# Substitutions in a minibinder against a Rhodobacterales protein

The target is a regulator of ribonuclease activity B domain-containing protein from Rhodobacterales.

Target sequence: MDHNFEAQRRETYDTFKQSKGISLPKTAVVDYAFFIEELDASWPALERALRLEGFQTRRAKDGETLIASIGPIPVTAEDIWHYERIATSIALKHDFYPDGWELAE

Starting binder, 89 residues: PTEAERIRLEARRMVRRTLYLLRQVDTPEEKRAILRALEREAGRDIRLARAGLELVRERMADVRRRAGYLQPGNQFLPAVEAVLERAAA

This is the structural model for those sequences.
Amino acid sequence: MDHNFEAQRRETYDTFKQSKGISLPKTAVVDYAFFIEELDASWPALERALRLEGFQTRRAKDGETLIASIGPIPVTAEDIWHYERIATSIALKHDFYPDGWELAE
Amino acid sequence: PTEAERIRLEARRMVRRTLYLLRQVDTPEEKRAILRALEREAGRDIRLARAGLELVRERMADVRRRAGYLQPGNQFLPAVEAVLERAAA
Repeated sequence: MDHNFEAQRRETYDTFKQSKGISLPKTAVVDYAFFIEELDASWPALERALRLEGFQTRRAKDGETLIASIGPIPVTAEDIWHYERIATSIALKHDFYPDGWELAE
Repeated sequence: PTEAERIRLEARRMVRRTLYLLRQVDTPEEKRAILRALEREAGRDIRLARAGLELVRERMADVRRRAGYLQPGNQFLPAVEAVLERAAA
């Protein structure tokens, strides 16, 4: 099944619509989460590719989640989606799948 | 890894795959098909269903604790919980 980038974009933008009235920081580090289906996925290749695009990477303690962090960036739908699409495009080439994002600080 | 740890890892993959698929499709028919597939998978092993339910509830509790924390994809958690509650009964 091909990844549906338009649905992913819509979800990110809708998240901001649902947050009206919530006090948000003007800038933040954003953590994008990616998970594996198969345990034989190539973590080093994905980590290198993400780092070339300016992300910092860390492996979560569960052994199945890669966190790609960028920022501080403006906390807007446009900027968060911009980096989400970049990270997702790279992750999918390495058989990692997006599991959302959150503001780190 | 212990059998309990293996079941917990399998449950996490099952839940994350289901949430990912739900976000990828646009029609209610497609979403219902994904939820039916979850119910079939979880129904094969009550330990898998119970581990999955615990993980979903943990994520839902974290969302509530953060009080409107900016985070995509949480709209499907109640539907996934309901399926896993039936499978774990």

The target site is rich in acidic residues, including E11, E37, D62, E64, D99 and E102. Its strands also offer nonpolar surface at F35, Y97, P98, W101 and L103. The binder meets it with helix 1, helix 3 and loop residues.

All structures and outcomes here come from computation rather than experiment. Each candidate is made from and compared with the reference, the best design so far.

## R16->K

Problem: What happens when lysine replaces this arginine in helix 1?

Solution: The candidate ranks about the same and is not kept. Lysine preserves the salt bridges to target D62 and D99, the hydrogen bond to T65 and the contact with F35, so either positive side chain seems to serve.

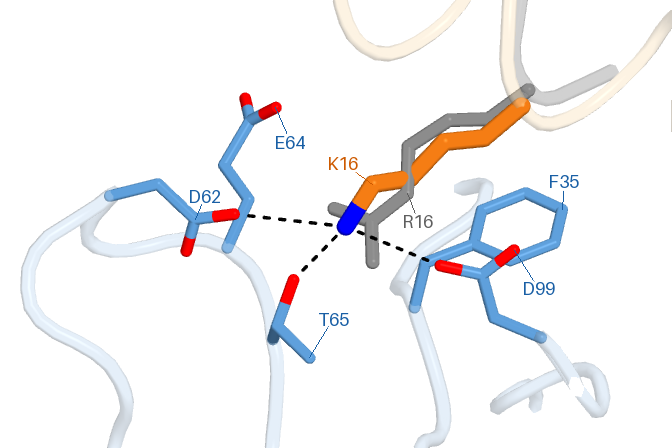
R16->K near target F35, D62, T65 and D99, with the old side chain gray, the new one orange and target residues blue. The close-ups each come from a single predicted structure, whose polar contacts are dashed; the text follows the consensus of the predictions, so the two can differ.

## Q75->R

Problem: How does a positive charge at this loop position fare?

Solution: Predicted binding is essentially unchanged, and the reference stays. Arginine forms a salt bridge with target E11, which glutamine only grazed, but binder P72 loses its contact with E11. The changes may cancel.

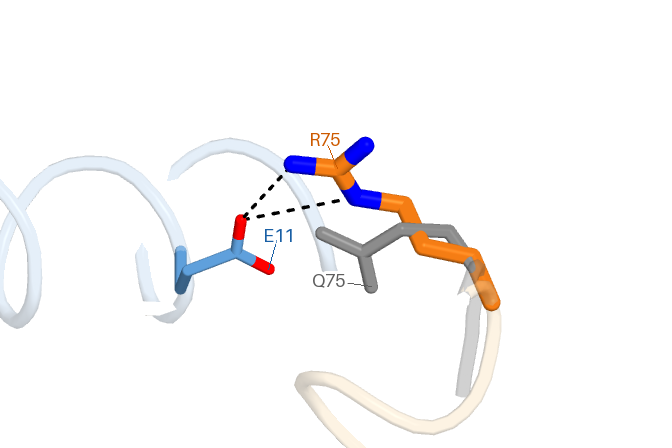
Q75->R beside target E11.

## Y20->M and G73->H

Problem: What follows from methionine in helix 1 and histidine in the loop?

Solution: The pair ranks far lower. Binder Y20 hydrogen-bonds to target H3 and lies against H3, F35, Y97 and P98, whereas methionine reaches only Y97. Binder R17 and L21 also lose packing. Histidine, like glycine, hardly meets target E11. The contacts point toward position 20, but neither substitution is isolated.

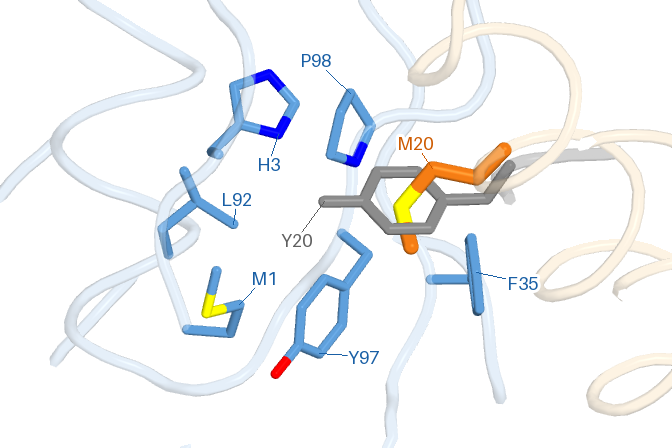
Y20->M among target H3, F35, Y97 and P98.

## Y20->F

Problem: What if this tyrosine sheds its hydroxyl?

Solution: The substitution is predicted to impair binding. Phenylalanine covers the same target residues but cannot hydrogen-bond to H3, which suggests that the hydroxyl matters in its own right.

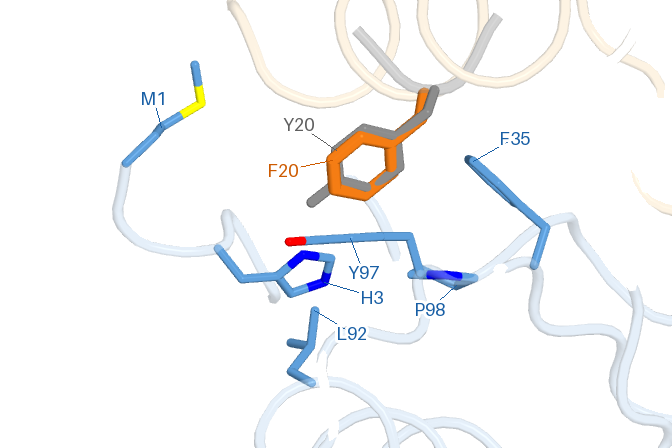
Y20->F among target H3, F35, Y97 and P98.

## Y20->L

Problem: How does leucine compare at the same position?

Solution: It ranks lower, so tyrosine stays. Leucine still touches target F35, Y97 and P98 but loses H3 entirely, and binder L21 leaves target M1. Nonpolar bulk alone appears insufficient.

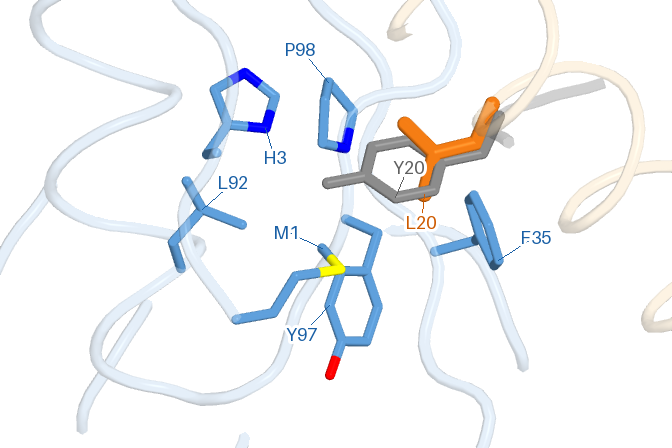
Y20->L among target M1, H3, F35, Y97 and P98.

## L9->G and R66->K

Problem: What do glycine in helix 1 and lysine in helix 3 do together?

Solution: They are computed to be favorable, and both enter the reference. Binder position 9 is marginal to the interface before and after, K66 retains the salt bridge to target E102, and binder R13 loses packing against target E64. These contacts do not explain the gain, and neither substitution can be credited alone.

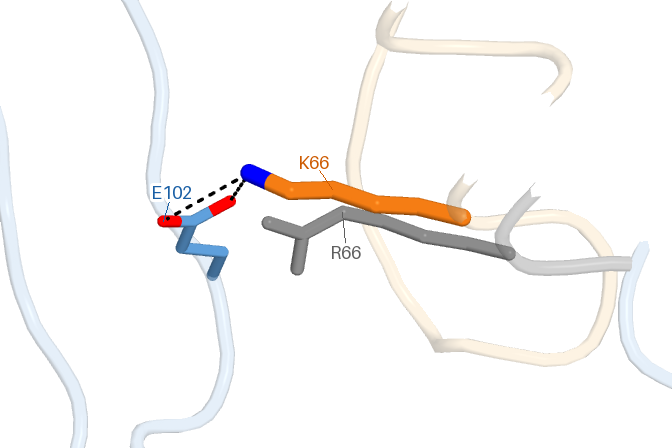
R66->K beside target E102.

## D26->E and P72->W

Problem: What is the effect of enlarging these loop residues?

Solution: This candidate is expected to be a weaker binder. Binder position 26 trades a salt bridge with target R10 for a hydrogen bond to N4. Proline rested against target E11, G100 and W101, while tryptophan merely brushes D99 and G100, perhaps because it is too large to fit. Binder R23 also loses its salt bridge to target D99, and binder Q24 loses target H3. Either substitution could be responsible.

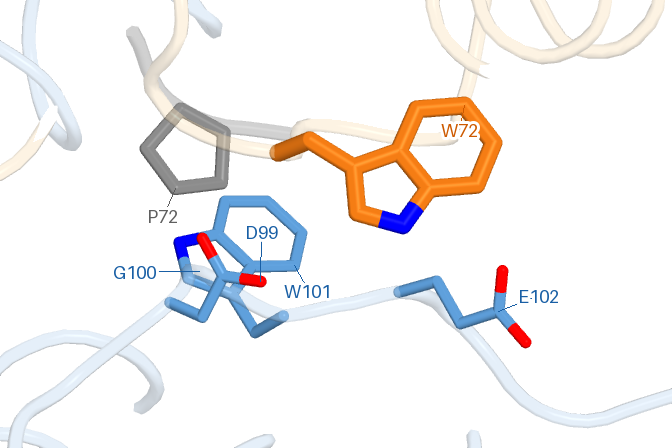
P72->W near target D99, G100 and W101, with the old binder laid onto the new pose.

## P72->A

Problem: How does alanine fare in place of this loop proline?

Solution: It is predicted to improve binding and is carried forward. Alanine stays against target E11 and W101 and adds a backbone-to-backbone hydrogen bond with W101. Proline lacks a backbone NH, so supplying one plausibly explains the gain. Elsewhere, binder R12 pairs with target D62, and binder R23 and R59 bond to the target backbone at P98 and D99, although R23 gives up its D99 salt bridge.

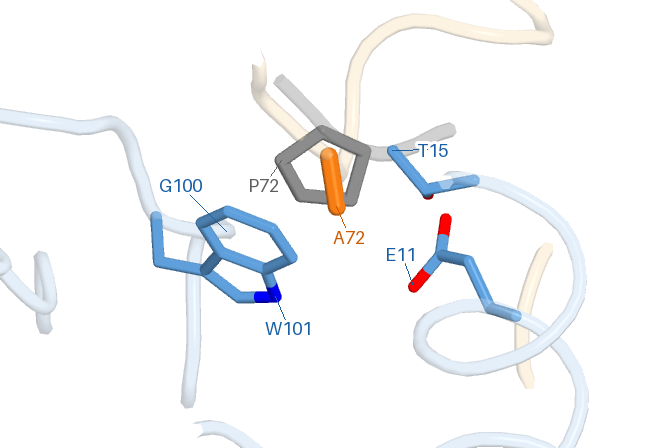
P72->A near target E11, T15, G100 and W101.

## R16->K with G9, K66 and A72

Problem: What does lysine at position 16 do in the current reference?

Solution: This time it ranks higher and is kept. Its target partners match those of arginine, and binder Q24 regains packing against target H3. The contacts at position 16 offer no explanation, and the effect seems to depend on the surrounding sequence.

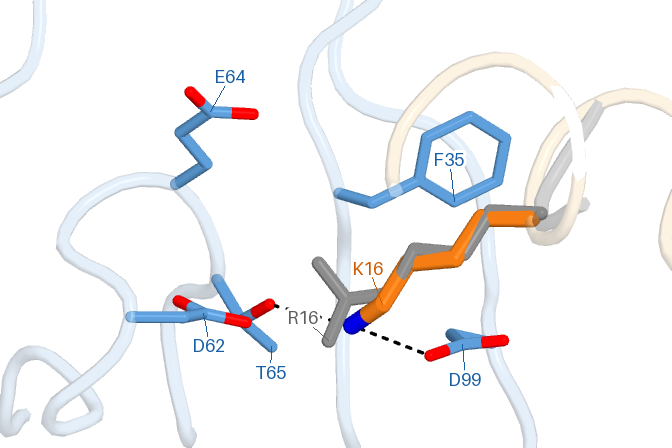
R16->K near target F35, D62, T65 and D99.

## Y20->F and R59->D

Problem: What happens when phenylalanine in helix 1 accompanies a charge reversal in helix 3?

Solution: The combination is computed to be unfavorable. Phenylalanine again forfeits the hydrogen bond to target H3. Binder R59 held both the side chain and backbone of target D99, whereas aspartate, probably repelled, finds no lasting partner. Binder K16 also loses target D62 and T65. The share due to R59->D is unknown.

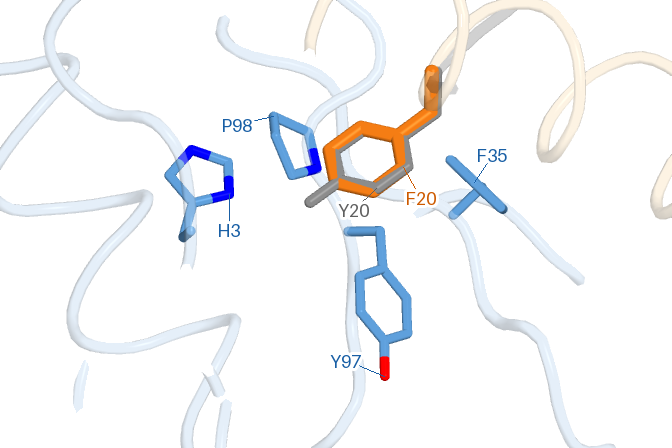
Y20->F among target H3, F35, Y97 and P98.

## K66->I

Problem: How does a branched, nonpolar residue fare here in helix 3?

Solution: The candidate ranks lower. Isoleucine cannot replace lysine's salt bridge to target E102, and binder R17 loses packing against target E37. Both arginine and lysine make that bridge, so positive charge is probably what position 66 needs.

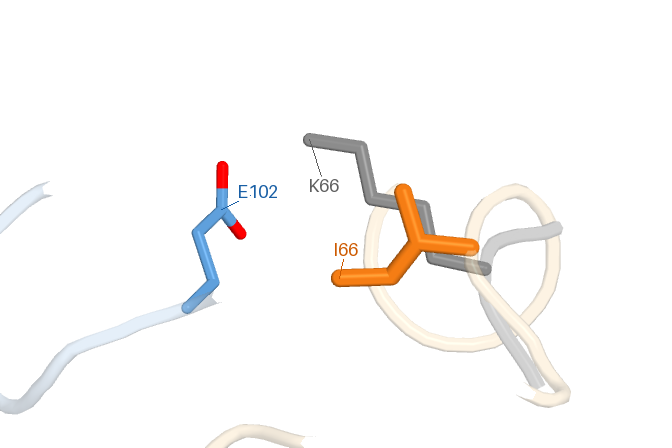
K66->I beside target E102.

## R23->I and L70->S

Problem: What results from isoleucine in helix 1 and serine in the loop?

Solution: Together they are predicted to impair binding. Isoleucine touches target A7 and E11 but lacks arginine's salt bridge to E11 and bond to the P98 backbone. Leucine nestled among target T15, F16, L24, W101 and L103, of which serine keeps only T15 and W101. The pose shifts, and new hydrogen bonds from the loop apparently fail to compensate. The two effects cannot be separated.

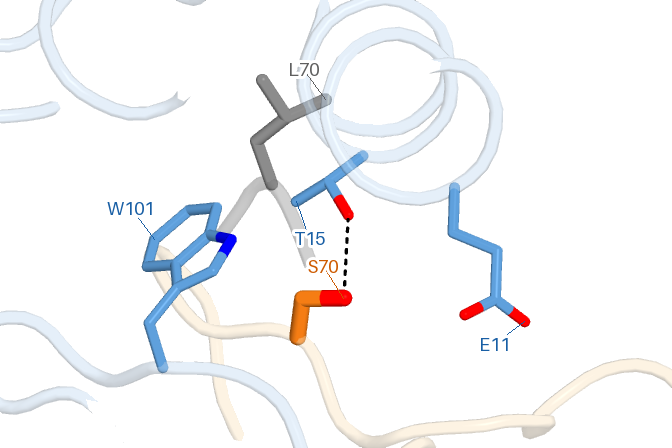
L70->S near target E11, T15 and W101, with the old binder laid onto the new pose.

## K16->R and Y69->R

Problem: What if arginine returns to position 16 and also replaces a loop tyrosine?

Solution: The ranking hardly moves, and the reference stands. Binder R69 adds a salt bridge to target E105 and binder R16 keeps lysine's polar partners, but binder Q24 and R59 lose hydrogen bonds to target H3 and D99, respectively. Opposing effects may be hidden within the pair.

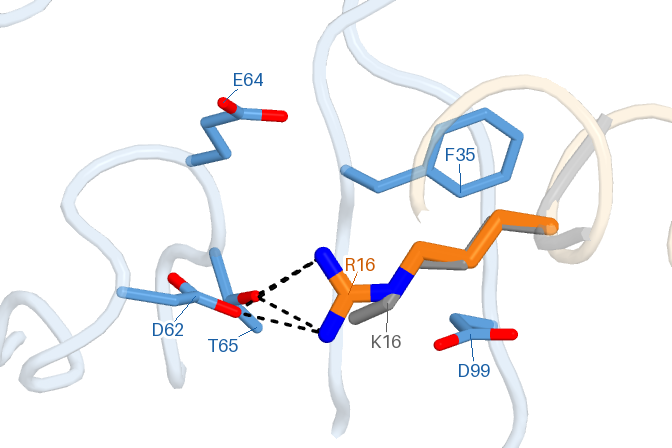
K16->R near target F35, D62, T65 and D99.

## G9->N

Problem: What does a small polar side chain do at this helix 1 position?

Solution: It is computed to be neutral, so glycine remains. Asparagine rests against target E64, which glycine scarcely reached, but this extra contact seems to add little.

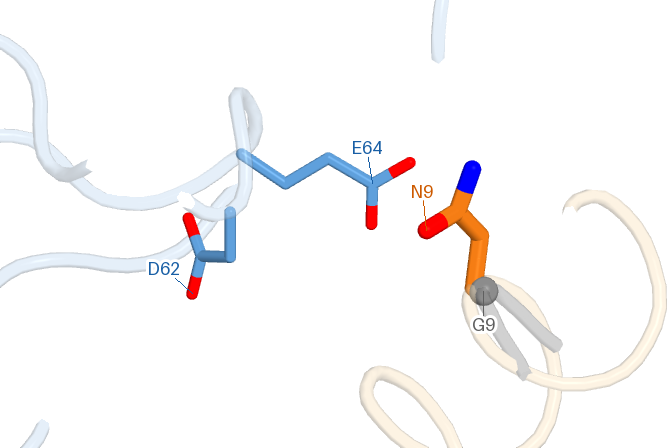
G9->N near target D62 and E64.

## L70->R and G73->K

Problem: How does the design respond to two more positive charges in the loop?

Solution: It is expected to be a much weaker binder. Arginine pairs with target E102, abandoning leucine's largely hydrophobic patch and its backbone bond to target L103. Lysine finds no stable partner, while binder Y69 takes up contacts with target L24, P25 and L103. Losing leucine's packing is a likely cost, though both substitutions may contribute.

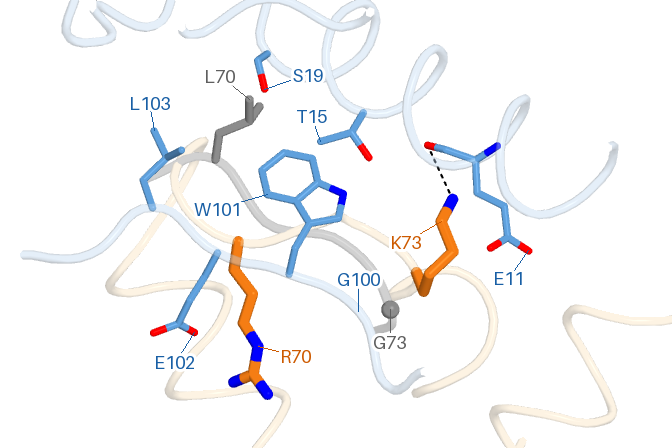
L70->R and G73->K near target T15, W101, E102 and L103.

## G73->K

Problem: What does this loop lysine do alone?

Solution: It ranks lower, though by less than the pair, implying that L70->R added its own penalty. Lysine gains a salt bridge to target E102, yet binder Q71 loses that same partner, binder A72 exchanges target E11 for T15, and binder R59 loses its bond to the target D99 backbone. A long side chain here may disturb its neighbors.

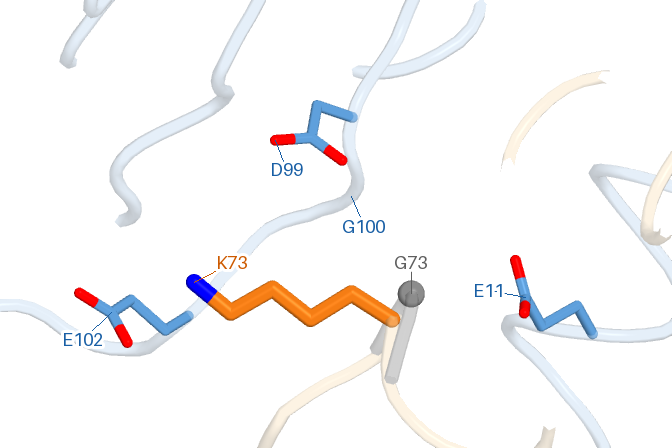
G73->K near target E11, D99, G100 and E102.

## G68->M

Problem: What happens when methionine replaces this loop glycine?

Solution: The substitution is computed to be strongly unfavorable. Glycine only skimmed target I22, but with methionine the pose shifts and the new side chain meets target G100. Despite some new polar contacts, binder R12 and K16 lose their salt bridges to target D62 and D99, respectively. Glycine may permit a loop shape that methionine cannot easily adopt.

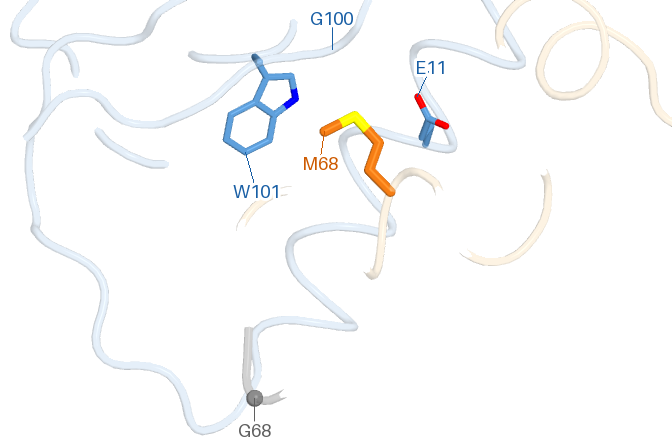
G68->M near target E11, G100 and W101, with the old binder laid onto the new pose.

## R12->N

Problem: How does an uncharged polar residue compare with this helix 1 arginine?

Solution: Predicted binding stays about level, and the reference is retained. Hydrogen bonds replace the salt bridges to target D62 and E64, suggesting that charge is optional here.

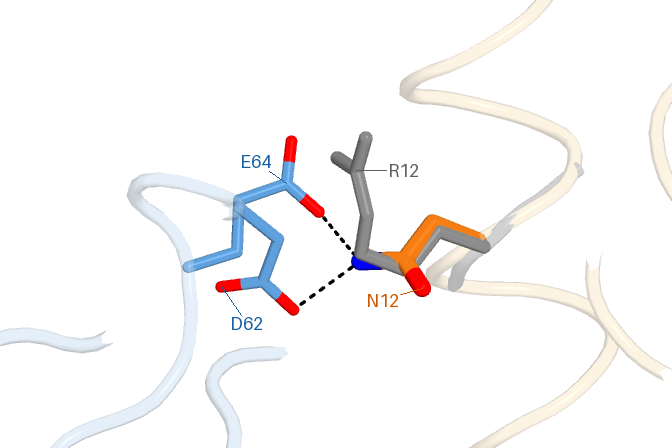
R12->N near target D62 and E64.

## The overall best design

The last reference carries L9->G, R16->K, R66->K and P72->A. It ranks far higher than the start, and its interface is predicted with confidence.

Final sequence: PTEAERIRGEARRMVKRTLYLLRQVDTPEEKRAILRALEREAGRDIRLARAGLELVRERMADVRRKAGYLQAGNQFLPAVEAVLERAAA

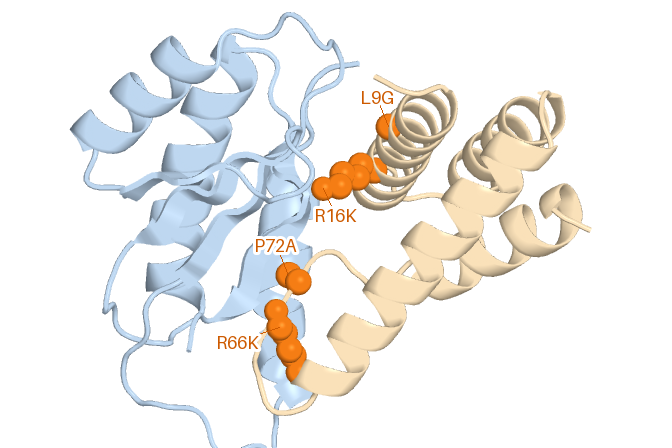
The final complex, with the target pale blue, the binder pale orange and side chains that differ from the start as orange spheres.

## What this target wants from a binder

In helix 1, the predictions favor tyrosine at binder position 20, with its ring against target F35, Y97 and P98 and a hydrogen bond to H3. Around it, binder R13, K16, R17 and R23 meet the target's acidic residues, binder Q24 bonds to target H3 and N4, and binder D26 pairs with target R10. Lysine at 16 matches or outranks arginine, depending on context. In helix 3, the favored designs keep positive residues at 59 and 66, facing target D99 and E102.

In the binder loop, the predictions favor leucine at 70 for the patch around target F16, L24, W101 and L103, alanine at 72 for backbone pairing with W101, and glycine at 68 and 73.

Binder positions 9, 12 and 75 appear more tolerant. The predictions argue against replacing Y20, making position 70 polar or putting long side chains at 68 and 73. Acidic as the site is, new salt bridges from binder positions 69, 73 and 75 come with no predicted gain in binding.